User: How does a small protein grip a site that offers both strand edges, which need hydrogen bonds, and greasy patches, which need covering? The target is a bacterial DUF2190 family protein, and the binder is a 71-residue minibinder.

Target: MAGKTTTWANDLLKLVFQAVPVANVADNAATSPLTNLYISLHTADPGVAGAQNTSEAAYTGYARVAVARSAVGWTVTGNSVSPAATIVFPAATAGSETETFWGIGVAATGAGTLLYSGSITPGIAVSNGVTPELTTSSTATES

Starting binder: QTLTPEQRQRGDRFLEDSVITFTFEFVQRRDDDSSGRRRRYIRTTTTTDVSDMSDAQKEQLKRLMFGLPAQ

The two are predicted to dock like this:
């Protein structure tokens, strides 16, 4: 299959998700590298122009989940990355909504940049007593 | 602080032709069932081509590559 080599894809995923520099290409060593990525849930497509807080979940108890930008937070194998542990959102104590999109961004709160987003189909219905999770079986594959 | 022209060029080259496919497994866990926890599994796939990303998204990825502060 034509395309990116597994080594190059591995380097990209380690750089983005684990903050591992790629020598002579991307050093990740300037003044204030990010130490976390933040996973968010959304009730509608935040869109390419949206921020982390665009259509963001608002059930009582909701907060983004910090995942260490390192091998503690992510496992990179070949050209794939997975969460190293289940990502557990806070359980809802009130509200009624359906999460139809996920996001990965740079800020703990507020209008930070979404790096990636995607649909959740069918959506996650959230009301009192529901805990949304993203499992370690989840993968991102770079090609 | 902004990317230098060299950092921007290197970042752009590193992202060239990036296609990332997310195959995520979510769980809707309900703890209000008398039989204990109930789980509904949701598997979903999204493909992101770098050509479909906004300039702001690409800029932030390049800032991550060089350890610059988030914007």
């Amino acid at each position: 299959m034509a395309g990116k080599t597994t080594t190059w894809a591995n380097d990209l995923l380690k750089l983005v998700f684990q903050a591992v520099p790629v020598a002579n290409v991307a050093d990740n060593a300037a003044t204030s590298p990010l130490t976390n990525l933040y996973i968010s849930l959304h009730t509608a497509d935040p869109g390419v122009a949206g921020a982390q807080n665009t259509s963001e979940a608002a059930y009582t108890g909701y907060a983004r989940v910090a995942v260490a930008r390192s091998a503690v937070g992510w496992t990179v194998t070949g050209n794939s990355v997975s969460p190293a542990a289940t990502i557990v959102f806070p359980a809802a104590t009130a509200g009624s909504e359906t999460e139809t999109f996920w996001g990965i961004g740079v800020a703990a709160t507020g209008a930070g940049t979404l790096l990636y987003s995607g649909s959740i189909t069918p959506g996650i219905a959230v009301s009192n007593g529901v805990t949304p999770e993203l499992t370690t079986s989840s993968t991102a594959t770079e090609s | 602080q902004t990317l230098t022209p060299e950092q921007r060029q290197r970042g752009d080259r590193f992202l060239e032709d990036s296609v990332i496919t997310f195959t995520f497994e979510f769980v809707q866990r309900r703890d209000d069932d008398s039989s204990g926890r109930r789980r509904r599994y949701i598997r979903t796939t999204t493909t992101t081509d770098v050509s479909d990303m906004s300039d702001a998204q690409k800029e932030q990825l390049k800032r991550l590559m060089f350890g610059l502060p988030a914007q």

Advisor: The binder's first strand pairs with target residues 129 to 143, laying Phe22, Phe24 and Phe26 against the target's Trp102. Its helices cover hydrophobic patches around the target's Trp8, Leu15 and Leu115. All structures and binding changes here are computed, not measured.

User: Can I order E25K, R40Y and L68M together without worrying about losing binding?

Advisor: Yes, binding is predicted to hold steady. Binder Lys25 keeps the backbone pairing with target Thr135 despite the charge reversal, and Met68 touches target Ala30 as leucine does. Tyr40 gives up arginine's hydrogen bond to target Gly123, apparently at little cost. The starting design stays.

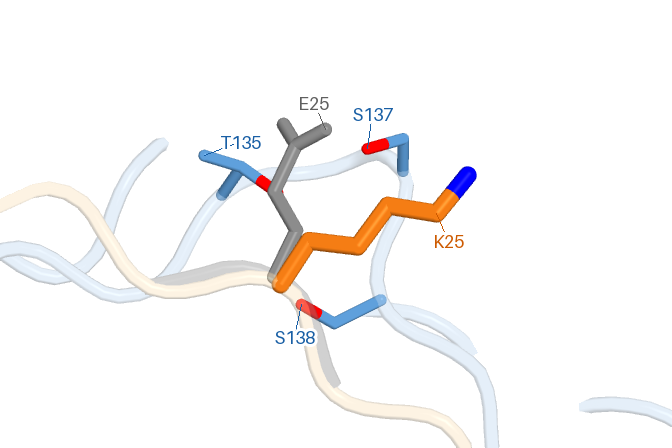
E25K beside target Thr135, Ser137 and Ser138, with the old side chain gray, the new one orange and the target's residues blue. Each close-up shows one of several predicted models, with close polar atoms joined by dashes; the text follows the consensus of the predictions, so the two can differ.

User: Would the S18Q, V19Y, I20Y variant bind less well than the best design so far?

Advisor: No, it is expected to bind about as well, and it is not kept. Binder Tyr20 reaches target Leu13 and Phe17, and Tyr19 rests against target Ser143, but Gln18 loses serine's hydrogen bond to target Glu142. Gains and losses may cancel.

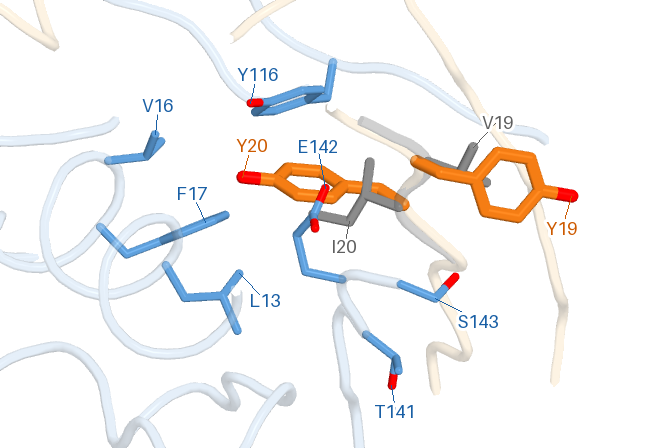
I20Y and V19Y near target Leu13, Phe17, Tyr116, Glu142 and Ser143.

User: How would you describe the impact of T23N?

Advisor: Negligible, the prediction says. Binder residue 23 pairs with target Thr139 through its backbone, which asparagine supplies as well as threonine. The starting design remains.

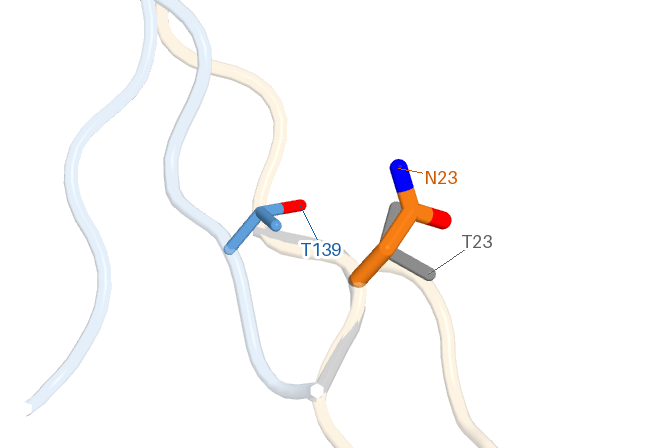
T23N beside target Thr139.

User: Characterise the binding outcome of R40N, T44H and M65T.

Advisor: Severely impaired binding is predicted, so all three are dropped. Binder Asn40 loses the bond to target Gly123, and His44 bonds to target Ser119 but leaves Ile120. Thr65 still touches target Leu15 but no longer Ala26. Poorer hydrophobic coverage is a plausible cause, though no single mutation can be blamed.

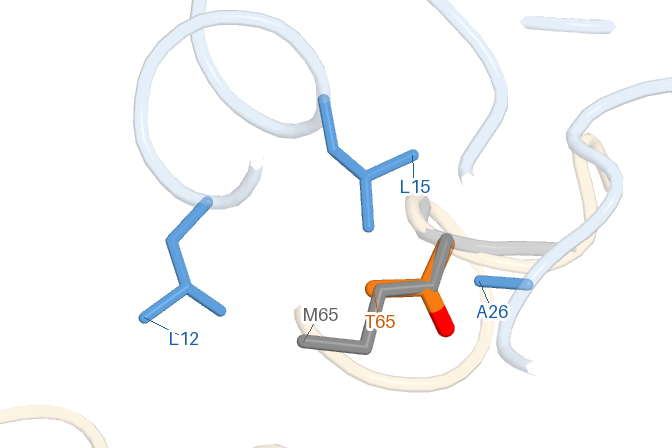
M65T near target Leu12, Leu15 and Ala26.

User: Predict the outcome of D32N, I42Q and F66D on complex formation.

Advisor: Complex formation is predicted to be disfavoured, and the set is discarded. Binder Phe66 lies against target Val25 and Ala26, whereas aspartate only grazes them. Gln42 trades contact with target Ile124 for a hydrogen bond to Gly123, and residue 32 has no lasting contact either way. Putting polar groups on greasy surfaces probably accounts for the loss.

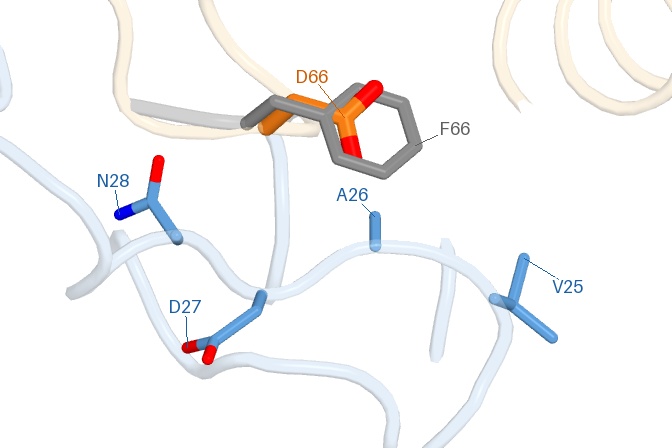
F66D near target Val25, Ala26, Asp27 and Asn28.

User: Does Q1L weaken the interaction?

Advisor: No, the modelled interaction tightens, making this the best design so far. The contacts don't explain why: the binder's first residue only brushes target Thr31, as either glutamine or leucine.

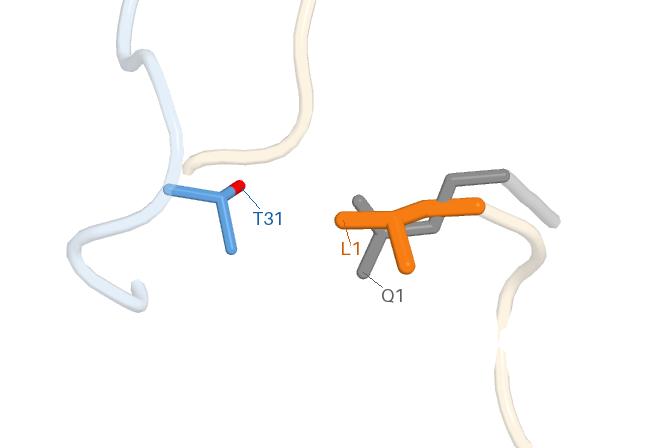
Q1L near target Thr31.

User: Can I add F14M, T23N and M65F without worrying about losing binding?

Advisor: Yes, predicted binding improves, and all three join Q1L. Binder Phe65 covers target Val16 as well as the Leu15 that methionine touches. Met14 keeps target Trp8 and Val25 but lets go of Leu12 and Leu15, while Asn23 keeps its backbone pairing. The larger ring at 65 may fill the patch better, but its contribution is not isolated.

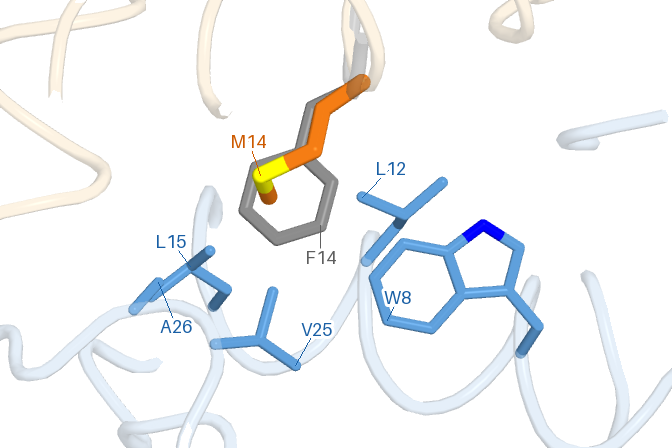
F14M among target Trp8, Leu12, Leu15, Val25 and Ala26.

User: Would the F26H, Q28F, R29L variant bind less well than the best design so far?

Advisor: Yes, far less well in the prediction, so it is set aside. Binder His26 keeps phenylalanine's neighbours, including target Trp102. Phe28 loses glutamine's hydrogen bond to the target's Ala125 backbone, and Leu29 loses arginine's salt bridge to target Glu133. This end of the strand may depend on those polar links.

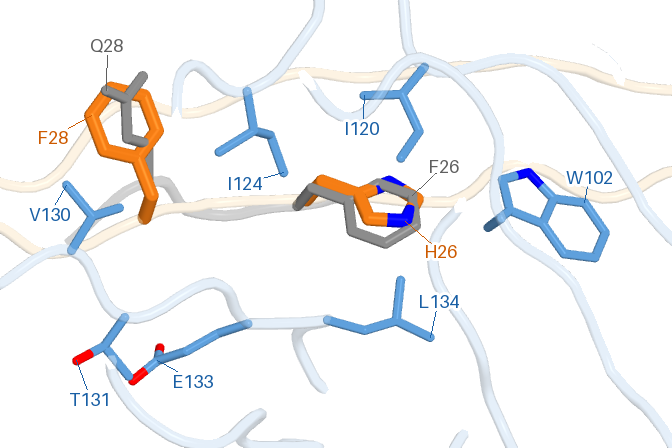
F26H and Q28F near target Trp102, Ile120, Ile124, Val130 and Leu134.

User: What impact does D52G have on binding?

Advisor: Most likely a negligible one, by the computation. This binder loop position hardly meets target Val48 with or without a side chain. The mutation is not kept.

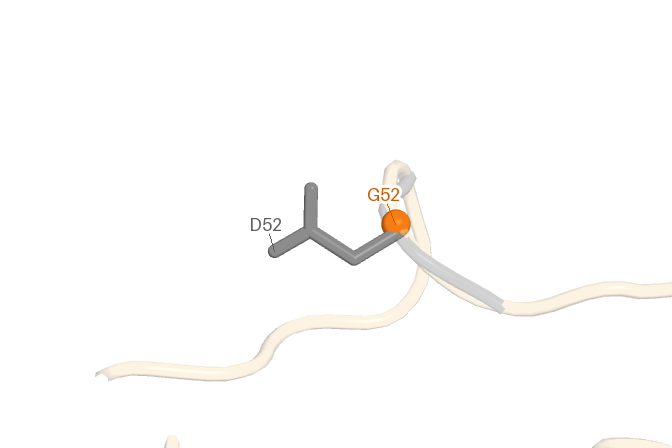
D52G, with no target residue close enough to be drawn.

User: Characterise the binding outcome of R29K.

Advisor: Predicted binding is unchanged. Binder Lys29 preserves both the salt bridge to target Glu133 and the backbone pairing with target Thr131, so either positive side chain seems to serve. Arginine stays.

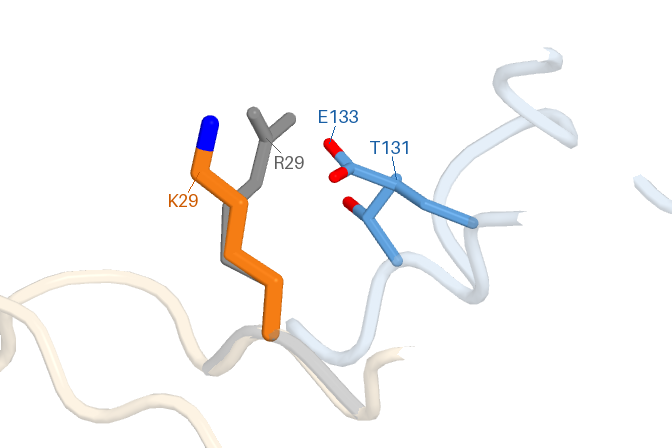
R29K beside target Thr131 and Glu133.

User: What do F26H, Q57T and F65Y do to complex formation?

Advisor: They are predicted to leave it unaffected and are not adopted. Binder His26 and Tyr65 keep their predecessors' contacts, perhaps because both are still flat rings. Thr57 shifts a hydrogen bond from the backbone of target Leu115 to that of Leu114. Tolerance of histidine here suggests that the earlier F26H design suffers mainly from its changes at 28 and 29.

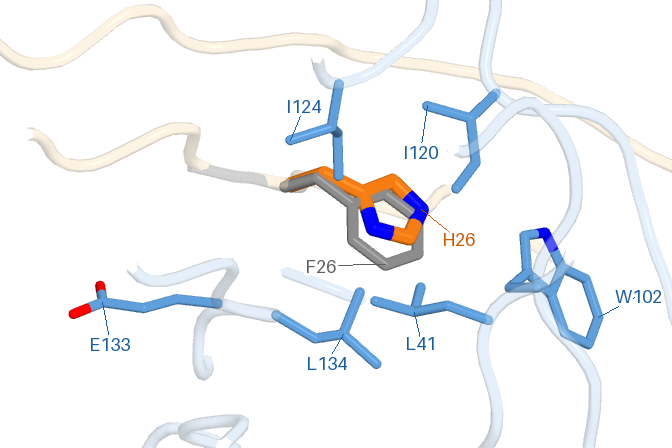
F26H among target Leu41, Trp102, Ile120, Ile124 and Leu134.

User: Do S18A, D31A and F65V weaken the interaction?

Advisor: Yes, the computed interaction weakens sharply, and they are dropped. Binder Ala18 cannot make serine's hydrogen bond to target Glu142, while Ala31 keeps the backbone pairing with target Gly129. Val65 holds target Leu15 but loses Val16. As with threonine, a short branched side chain at 65 may underfill the patch, though neither is tested alone.

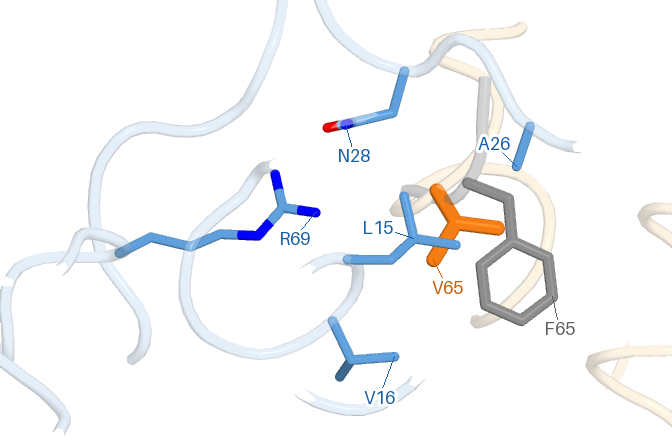
F65V near target Leu15, Val16, Ala26 and Asn28.

User: Can I order I20V, D52L and P69L without risking binding?

Advisor: No, binding is predicted to drop, so the best design so far stands. Binder Val20 keeps target Tyr116 and Ala140, Leu52 remains peripheral, and Leu69 gains contact with target Leu34. These contacts don't explain the decline, although binder Gln60 also slips off target Val106 and Leu115.

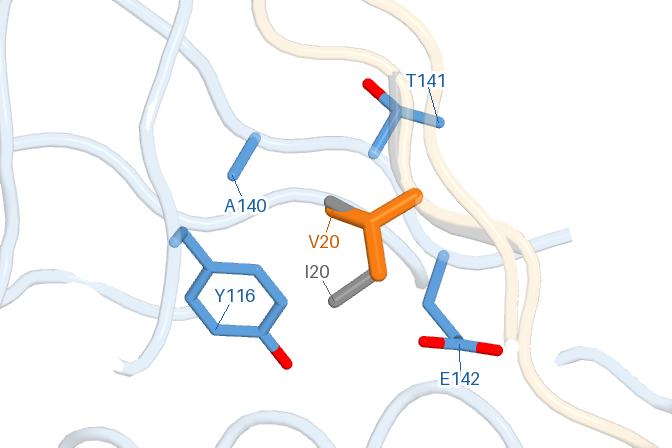
I20V near target Tyr116, Ala140, Thr141 and Glu142.

User: Would the M14E variant bind less well than the best design so far?

Advisor: Yes, it is expected to bind less well, and methionine stays. Binder Glu14 gains a hydrogen bond to target Trp8 but loses contact with Val25. One bond probably cannot repay the cost of stripping water from a carboxylate in a greasy patch.

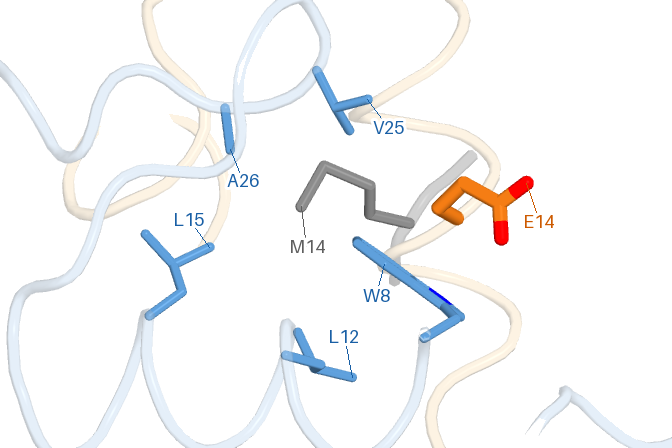
M14E among target Trp8, Leu12, Leu15, Val25 and Ala26.

User: How would you describe the impact of E25L?

Advisor: Negligible in the prediction, so glutamate stays. Binder Leu25 loses the side-chain hydrogen bond to target Thr135 but keeps the backbone bonds to Thr135 and Ser138. As with lysine, the backbone seems to be what matters.

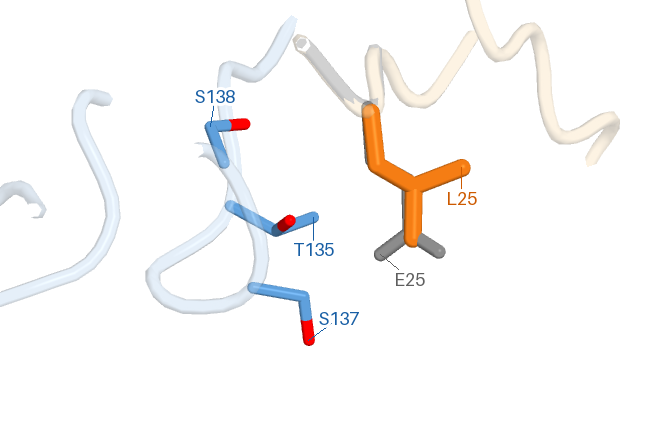
E25L beside target Thr135, Ser137 and Ser138.

User: Characterise the binding outcome of F26V, I42K and G67V.

Advisor: Predicted binding is greatly impaired, and none is kept. Binder Val26 no longer reaches target Trp102, and Lys42 brings a charge beside target Pro122 and Ile124. Val67 touches target Ala30 and Pro33 but loses glycine's backbone bonds to Thr31 and Ser32. Any of these could contribute.

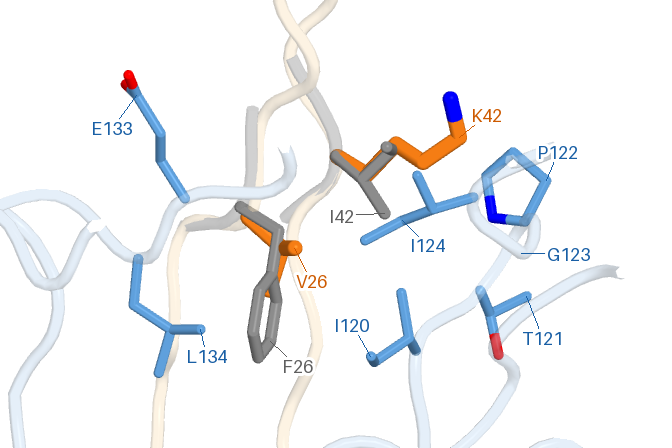
F26V and I42K near target Ile120, Pro122, Gly123, Ile124 and Leu134.

User: Which design is best overall?

Advisor: The one carrying Q1L, F14M, T23N and M65F. It is predicted to bind better than the start, with a confidently modelled interface.

Final binder: LTLTPEQRQRGDRMLEDSVITFNFEFVQRRDDDSSGRRRRYIRTTTTTDVSDMSDAQKEQLKRLFFGLPAQ

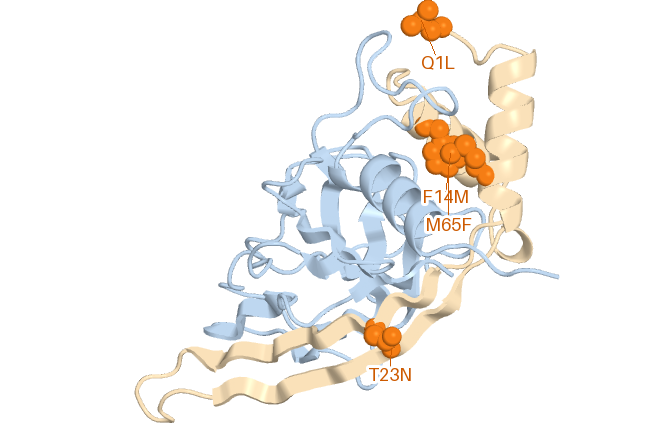
The final complex, with the target pale blue, the binder pale orange and the side chains that differ from the start as orange spheres.

User: What does this target want from a binder?

Advisor: The predictions favor a long strand, binder residues 19 to 31, paired with the target's backbone, with rings at 22, 24 and 26 against target Trp102. Positions 22 and 24 are never varied, while 26 accepts phenylalanine or histidine. Positions 23 and 25 bond chiefly through the backbone and tolerate substitution. The strand's end appears to want a hydrogen-bonding side chain at 28 and a positive one at 29, facing target Glu133.

Around the target's Trp8, Leu15 and Val25, the predictions favor a nonpolar residue at binder position 14, a large side chain such as phenylalanine at 65, and phenylalanine at 66. Leucine at 1 helps for no evident reason. The clearest thing to avoid is a negative charge at 14. Evidence from combined mutations also argues against short branched residues at 26 and 65, polar or charged ones at 42 and 66, and replacing Gly67.